# Fitting a helical minibinder to an IclR family regulator

A protein surface that mixes charged groups with nonpolar rings poses a double problem. A binder must cover the rings closely, yet offer new partners to the polar groups it removes from water. The surface in this case belonged to an IclR family transcriptional regulator, the pca regulon regulatory protein from Alphaproteobacteria.

Target sequence, which may be a single domain: MIGLAKGLAVIETFTAETPRQSITEVARRTGLDRATARRCLLTLAHHGYAEYDGKYFTLTPRVLRLGTACLATMPLPQLVQPLLDALSERIGQSSSVSILDADEIVYVARAAQRKVFSIALMPGSRLPAYCTSMGRVLLAALPAQQVRERLARGDLAPRTPRTLTDIDAIMLEVDRARTQGFAVIDQEVECGLCSIAVPVHNAHGQTVAALNVGVSAFDMPARDLPVAFLPALNQLQARLAGMLRCL

Starting minibinder, 66 residues: GKLERLEKVGRDLRRDLRWTIAAFQKWLRANPGDDARLPRAEERFLENIAFVPEKNAAAVRAVLAS

Here is the predicted structure of the unmutated complex.
Amino acid sequence: MIGLAKGLAVIETFTAETPRQSITEVARRTGLDRATARRCLLTLAHHGYAEYDGKYFTLTPRVLRLGTACLATMPLPQLVQPLLDALSERIGQSSSVSILDADEIVYVARAAQRKVFSIALMPGSRLPAYCTSMGRVLLAALPAQQVRERLARGDLAPRTPRTLTDIDAIMLEVDRARTQGFAVIDQEVECGLCSIAVPVHNAHGQTVAALNVGVSAFDMPARDLPVAFLPALNQLQARLAGMLRCL
Amino acid sequence: GKLERLEKVGRDLRRDLRWTIAAFQKWLRANPGDDARLPRAEERFLENIAFVPEKNAAAVRAVLAS
């Protein structure tokens, strides 16, 4: 692993759950030896990307330059955000748009309602594709053999007692999403959370993103989400297809 | 023994139930004083604990009934 790659791996260990870390914790999470992790962290601090208090490191706002530049140059978030705001206000539930990046979904726009995940979701947030409604829709746009190869290489950890972790079971759900045009998730990401997603197509019919609605499992069973939300989701899907000629 | 087996069941049951209870507590905090929606949400909660293995379901029902 070259030095830049090691530094990136170190940066990526900082999450909302681990915002403040010692050298030992970073070494453990990256698999780097302690001396290497220390050098990476001190280099990040020297260049202003991390702060060091003598025991713990935290990232500084300097890292936001990269993420903000990425999001600011994307046309999709600016286009969809007002539409998500209107949708969420109309249906009373959170809505989001995400894209596929490797084996994760990346949120690019979100209209939050008062009912939220345990963790804050915002543009730039990531979740695994294999167990999310938007991820299954995005994977469904890929050739099935490619999806299977990605799942075989990935870490399919159970996030809840309901998380599908068997590749064949996941492939059945991806294939179902491909055929029916939507995916439903029943508490596979977080207990109490259900969601339904549809693909976002450009004018050429290519899937370029996914659009979802999130609902509490205590408000509605997952089996009712298609009847409740597909009309609104398909309406927005059709509108976006006309607007996304250049993607 | 019998006591040890009951303690093992209790630990496994407590883990799965804990996840569902925590999720329902979040719903309650997000919907304070919503007496109109509460009965449906409680019915949904009970339905969601039915995913607990059959051997543990009777113990859960007995605890909730008390």

All structures and outcomes here were computed by a prediction model, not measured, and real binding may differ. Each trial was compared with the parent, meaning the best design up to that point.

## The scaffold behind the binding face

Trial 1 introduced p.Val9Ile/p.Leu13Phe, and the predicted effect was strongly positive. The starting design could not be placed reliably on the target, whereas the variant adopted a defined pose. Neither Ile9 nor Phe13, both in the binder's first helix, made a lasting contact with the target. Larger hydrophobic side chains may have improved the binder's own packing, but the contacts do not explain the gain or divide the credit. This variant became the parent.

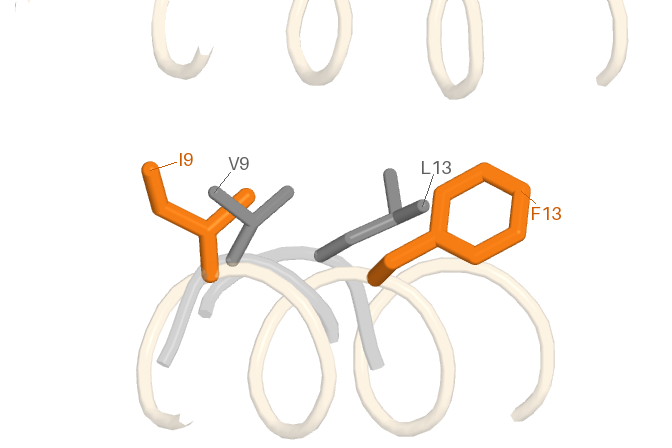
Close-up of p.Val9Ile/p.Leu13Phe with the old binder laid onto the new pose, old side chains in gray and new in orange; target residues, blue in other close-ups, are too distant to be drawn. Throughout, dashed lines are the polar contacts of just the one model drawn; the description keeps to bonds found in a majority of the models.

Trial 2 added p.Asp35Leu/p.Pro53Tyr, with a positive predicted effect. Binder position 35, in a loop, and position 53, in the second helix, had no persistent target partner before or after. Elsewhere, binder Ala41 came to rest against target Phe218, while binder Lys55 lost its packing against target Pro161. Proline cannot donate a backbone hydrogen bond, so replacing it may have regularized the helix, although the loop mutation could equally have contributed. Both mutations were carried forward into the new parent.

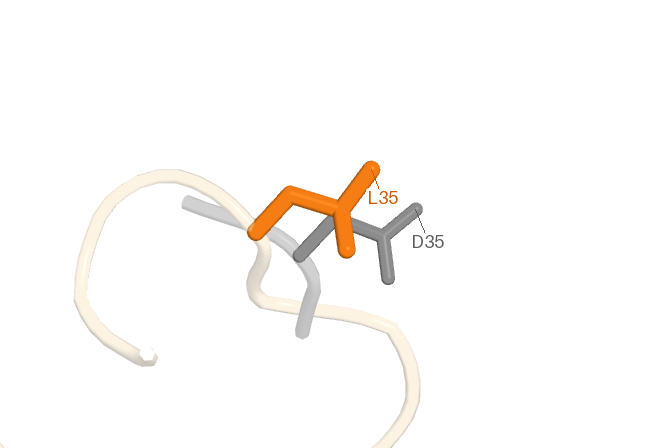
Close-up of p.Asp35Leu, with no target residue near enough to be drawn.

## The aromatic contacts and the charged rim

In trial 3, p.Phe24Leu/p.Phe51Leu had a strongly negative predicted effect, and the parent was kept. Binder Phe24 had lain against target Phe218, and binder Phe51 against target Pro161 and Arg162. The leucines reached the same partners, so the identity of the contacts does not explain the result. A flat aromatic ring plausibly covers another ring, a proline or an arginine better than a branched aliphatic chain does.

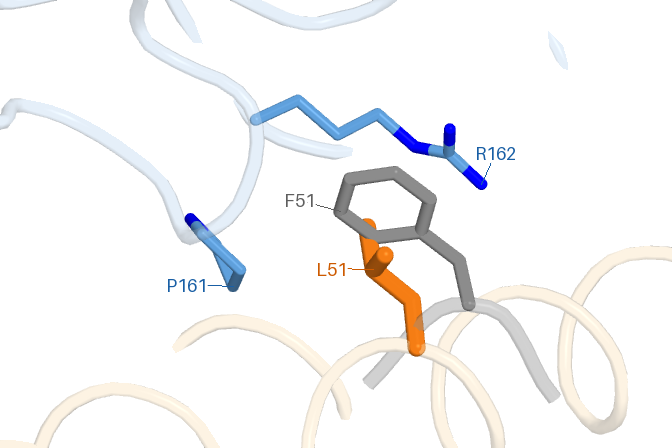
Close-up of p.Phe51Leu with target Pro161 and Arg162.

The predicted effect of p.Arg40Gln/p.Arg44Gln, in trial 4, was essentially neutral, and the mutations were not retained. On the binder's second helix, Arg40 had hydrogen-bonded to the backbone of target Asp219, and Arg44 to that of target Ala217. Without these bonds, Gln40 only grazed target Phe218, Asp219 and Pro221, while Gln44 leaned on Ala217 and Phe218. However, position 44 no longer held a positive charge near target Arg223. Binder Trp27 also gained a hydrogen bond to target Asp219, though binder Arg37 now lay near the like charge of target Arg114. Gains and losses may have roughly cancelled.

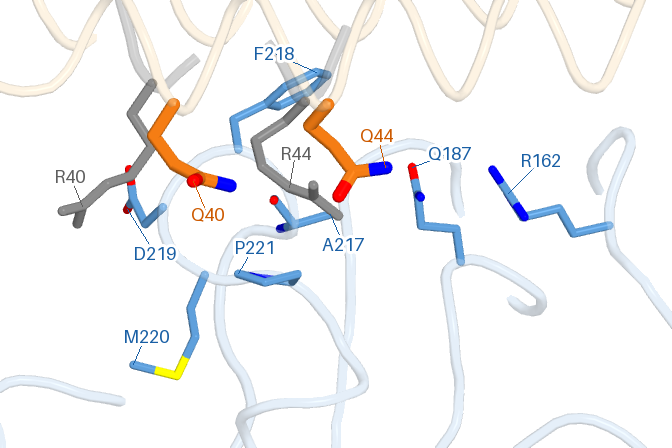
Close-up of p.Arg40Gln/p.Arg44Gln with target residues including Ala217, Phe218, Asp219 and Pro221.

## The center of the interface

Trial 5 tested p.Ala23Arg/p.Glu47Gly; the predicted effect was strongly negative, and the pair was discarded. In the parent, Ala23 of the first helix nestled against target Cys191 and Phe218, and Glu47 of the second only brushed target Arg162. The variant had no dependable placement on the target. A long, charged arginine probably fitted poorly where a methyl group had been, but glycine could also have loosened the second helix.

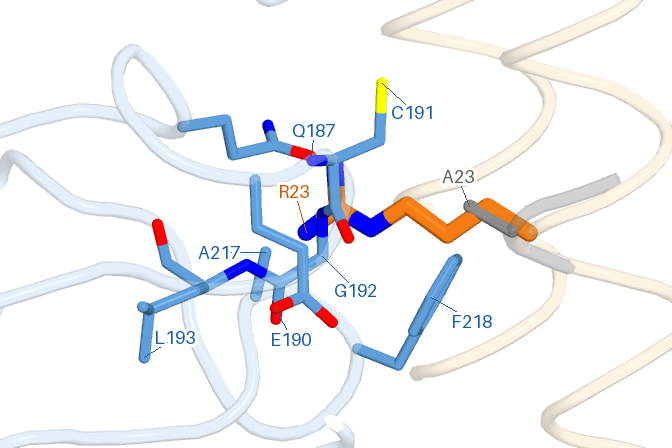
Close-up of p.Ala23Arg, laid onto the parent's pose, with target residues including Glu190, Cys191 and Phe218.

For p.Phe45Ile/p.Asn48Leu, in trial 6, the predicted effect was negative, so the parent stood. Binder Asn48 had formed hydrogen bonds from the second helix to target Arg162 and Gln187. Leu48 instead pressed against target Arg162 and Cys191. Binder Ile45 met target Phe218 more fully than Phe45 had, but binder Ala23 lost its packing against that ring. The added nonpolar contact may not have repaid the cost of depriving polar target groups of their partner.

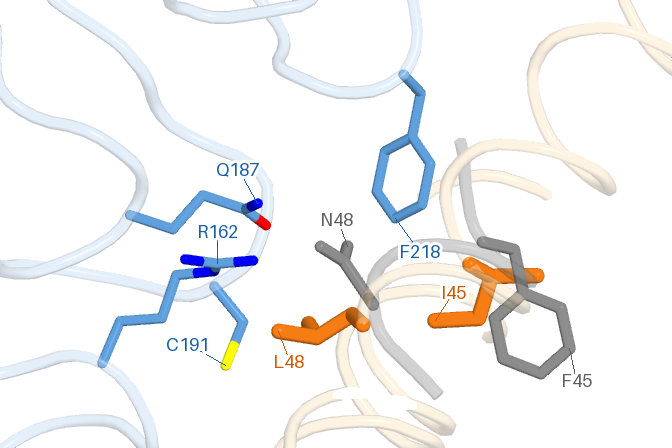
Close-up of p.Phe45Ile/p.Asn48Leu with target Arg162, Gln187, Cys191 and Phe218.

Trial 7, p.Arg40His/p.Asn48Thr, produced a large negative predicted effect and was not carried forward. Binder His40 kept the hydrogen bond to the backbone of target Asp219, though not the packing that arginine had supplied. Binder Thr48 merely skimmed target Arg162, Gln187 and Phe218, suggesting that it was too short to reproduce the bonds of asparagine. Binder Val52 also lost contact with target Pro161. New interactions of binder Trp19, Trp27 and Phe45, with target Cys191, Asp219 and Phe218 respectively, apparently did not compensate.

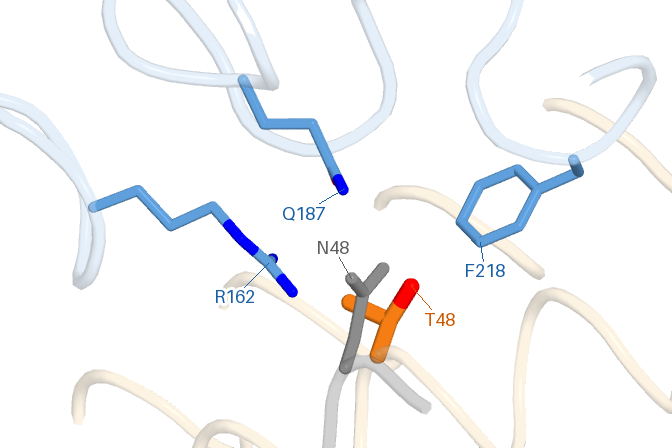
Close-up of p.Asn48Thr with target Arg162, Gln187 and Phe218.

With p.Asp16Met/p.Ala23Leu in trial 8, the predicted effect was strongly negative, leaving the parent unchanged. Binder Asp16 had rested on target Pro161, and binder Ala23 on target Cys191 and Phe218. No convincing complex emerged for the variant. Leucine is uncharged, so bulk alone might have been a difficulty at position 23, although the methionine could not be excluded as the cause.

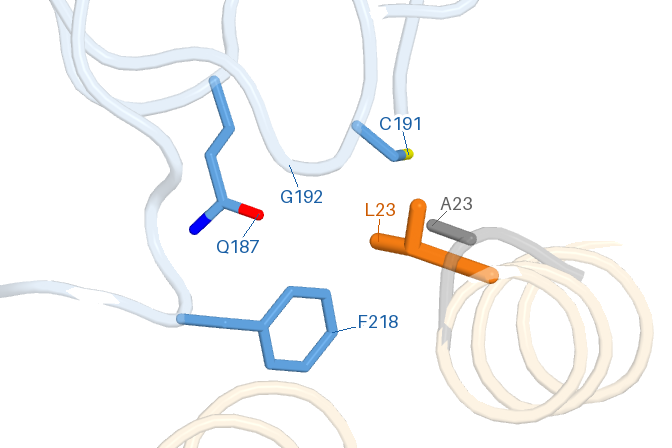
Close-up of p.Ala23Leu with target Gln187, Cys191, Gly192 and Phe218.

Trial 9 combined p.Ala23Val/p.Asn48Leu and was rejected for a strongly negative predicted effect. Binder Val23 still touched target Cys191 and Phe218, while binder Leu48 again exchanged hydrogen bonds to target Arg162 and Gln187 for packing against Arg162 and Cys191. The setback exceeded that of trial 6, which hints at a cost from valine, but those variants also differed at position 45.

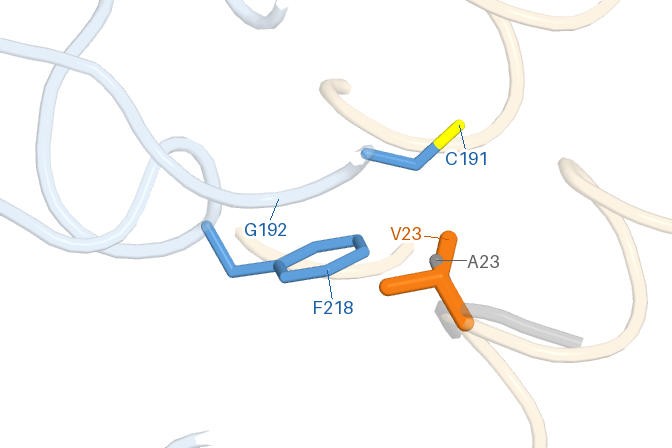
Close-up of p.Ala23Val with target Cys191, Gly192 and Phe218.

## Around target Phe218 and Asp219

In trial 10, p.Arg37Ile was not yet involved; the mutations were p.Asn48Trp/p.Val52Phe, and their predicted effect was strongly negative. The parent, which was retained, used Asn48 to bond with target Arg162 and Gln187, and Val52 to cover target Pro161. The variant could not be positioned with confidence. Large rings on neighboring helical turns may have held the binder away from the surface.

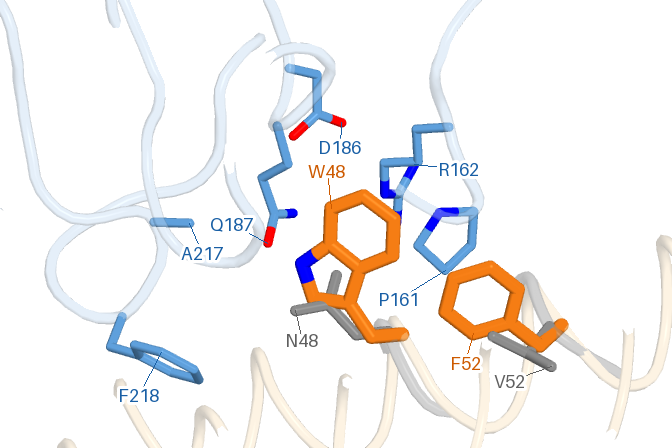
Close-up of p.Asn48Trp/p.Val52Phe, laid onto the parent's pose, with target residues including Pro161, Arg162, Gln187 and Phe218.

The mutations of trial 11, p.Arg37Ile/p.Glu47Arg, had a negative predicted effect and were dropped. Binder Arg37 had formed a salt bridge with target Asp219, which Ile37 scarcely reached. Binder position 47 stayed at the fringe of target Arg162 with either charge. Binder Arg44 shifted its hydrogen bond from the backbone of target Ala217 to that of Phe218 and left Pro221, while binder Ala41 lost its packing against Phe218. The missing salt bridge is a plausible cause, though the charge reversal was not tested separately.

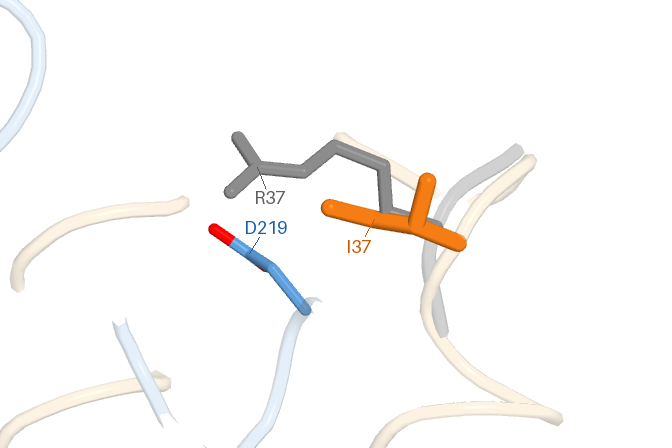
Close-up of p.Arg37Ile with target Asp219.

Trial 12 made p.Ala23Val/p.Phe24Tyr, for which the prediction was negative; the parent remained. Both binder positions kept their target partners, Cys191 and Phe218 for Val23 and Phe218 for Tyr24. Nearby, however, binder Lys26 lost its hydrogen bond to target Ser118 and its salt bridge with target Glu190, and binder Arg37 approached the like charge of target Arg114. Small additions of bulk may have shifted the first helix enough to disturb these polar contacts.

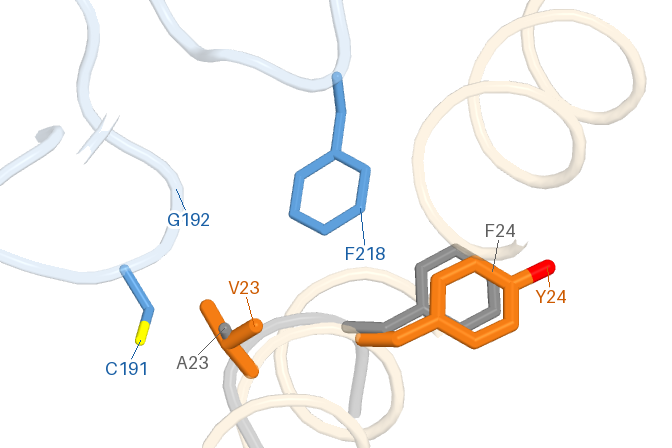
Close-up of p.Ala23Val/p.Phe24Tyr with target Cys191, Gly192 and Phe218.

## Around target Pro161

When trial 13 introduced p.Ala23Met/p.Val52Phe, the predicted effect was strongly negative, and neither mutation was kept. Binder Ala23 had fitted against target Cys191 and Phe218, and binder Val52 against target Pro161. With both enlarged, the binding mode became uncertain. Crowding is a reasonable inference at either position, since Phe52 had also been present in trial 10.

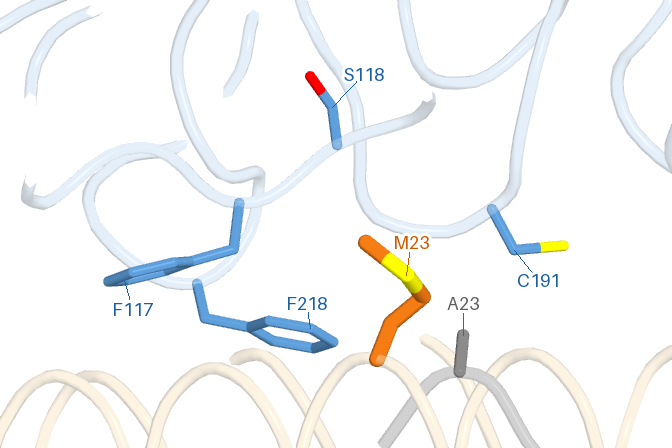
Close-up of p.Ala23Met with target Phe117, Ser118, Cys191 and Phe218.

Trial 14 examined p.Phe51Met/p.Lys55Glu. The predicted effect was negative by a wide margin, and the parent was kept. Binder Phe51 had covered target Pro161 and Arg162, and binder Lys55 had donated a hydrogen bond to the Pro161 backbone. The variant yielded no reliable arrangement. A glutamate carboxylate cannot donate that bond and methionine lacks an aromatic face, so either could have contributed.

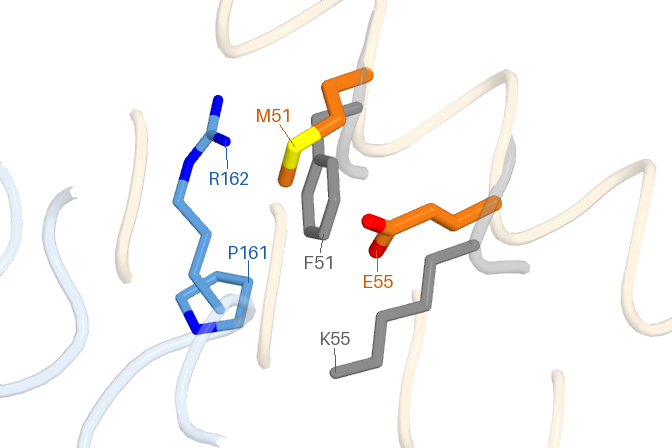
Close-up of p.Phe51Met/p.Lys55Glu with target Pro161 and Arg162.

In trial 15, p.Asp16Trp/p.Asn48Gln gave a strongly negative predicted effect and was set aside. Binder Trp16 still met target Pro161, and binder Gln48 preserved the hydrogen bonds to target Arg162 and Gln187. However, binder Trp19 moved from target Pro161 to Cys191, and binder Lys26 lost its bond to target Ser118. A like-charge approach between binder Arg44 and target Arg223 gave way to one between binder Arg37 and target Arg114. The larger side chains may have kept their own partners by displacing their neighbors.

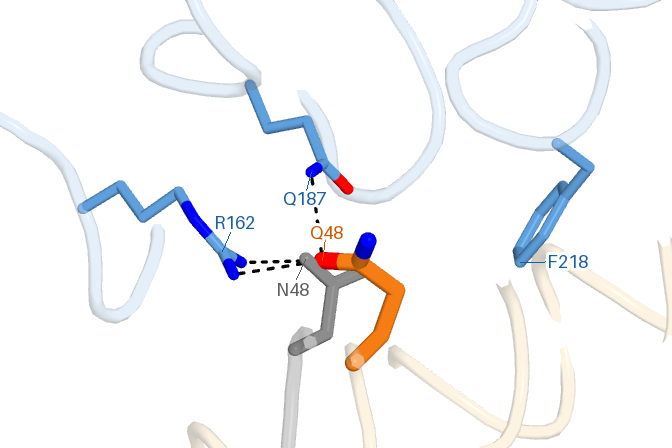
Close-up of p.Asn48Gln with target Arg162, Gln187 and Phe218.

## The interface as a whole

The best design was that of trial 2, carrying p.Val9Ile/p.Leu13Phe/p.Asp35Leu/p.Pro53Tyr. Relative to the start, the predicted effect was strongly positive, and the interface was modelled with confidence, although none of the mutated residues steadily touched the target.

Final sequence: GKLERLEKIGRDFRRDLRWTIAAFQKWLRANPGDLARLPRAEERFLENIAFVYEKNAAAVRAVLAS

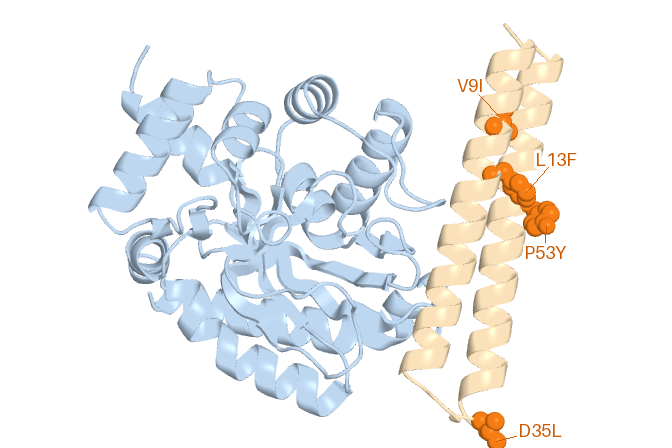
The whole final complex, with the target in pale blue, the binder in pale orange and side chains that differ from the start as orange spheres.

The predictions favored a binder that covered two nonpolar patches. Target Phe218 was surrounded by binder Phe24, Trp27 and the small Ala23 and Ala41. Target Pro161 was covered by binder Asp16, Trp19, the aromatic Phe51 and the compact Val52. Polar contacts completed the fit: the short amide of binder Asn48 met target Arg162 and Gln187, binder Lys26 and Arg37 paired with target Glu190 and Asp219, and binder Lys55 donated to the target backbone. Binder Arg40 and Arg44 also bonded to that backbone, but together tolerated glutamine.

Because mutations came in pairs, advice on single positions remains an inference. On that basis, the predictions favor keeping alanine at binder position 23, asparagine at 48, phenylalanine at 24 and 51, and positive side chains at 37 and 55. They disfavor added bulk at 16, 23, 48 and 52, and suggest seeking further gains in the scaffold that supports the binding face.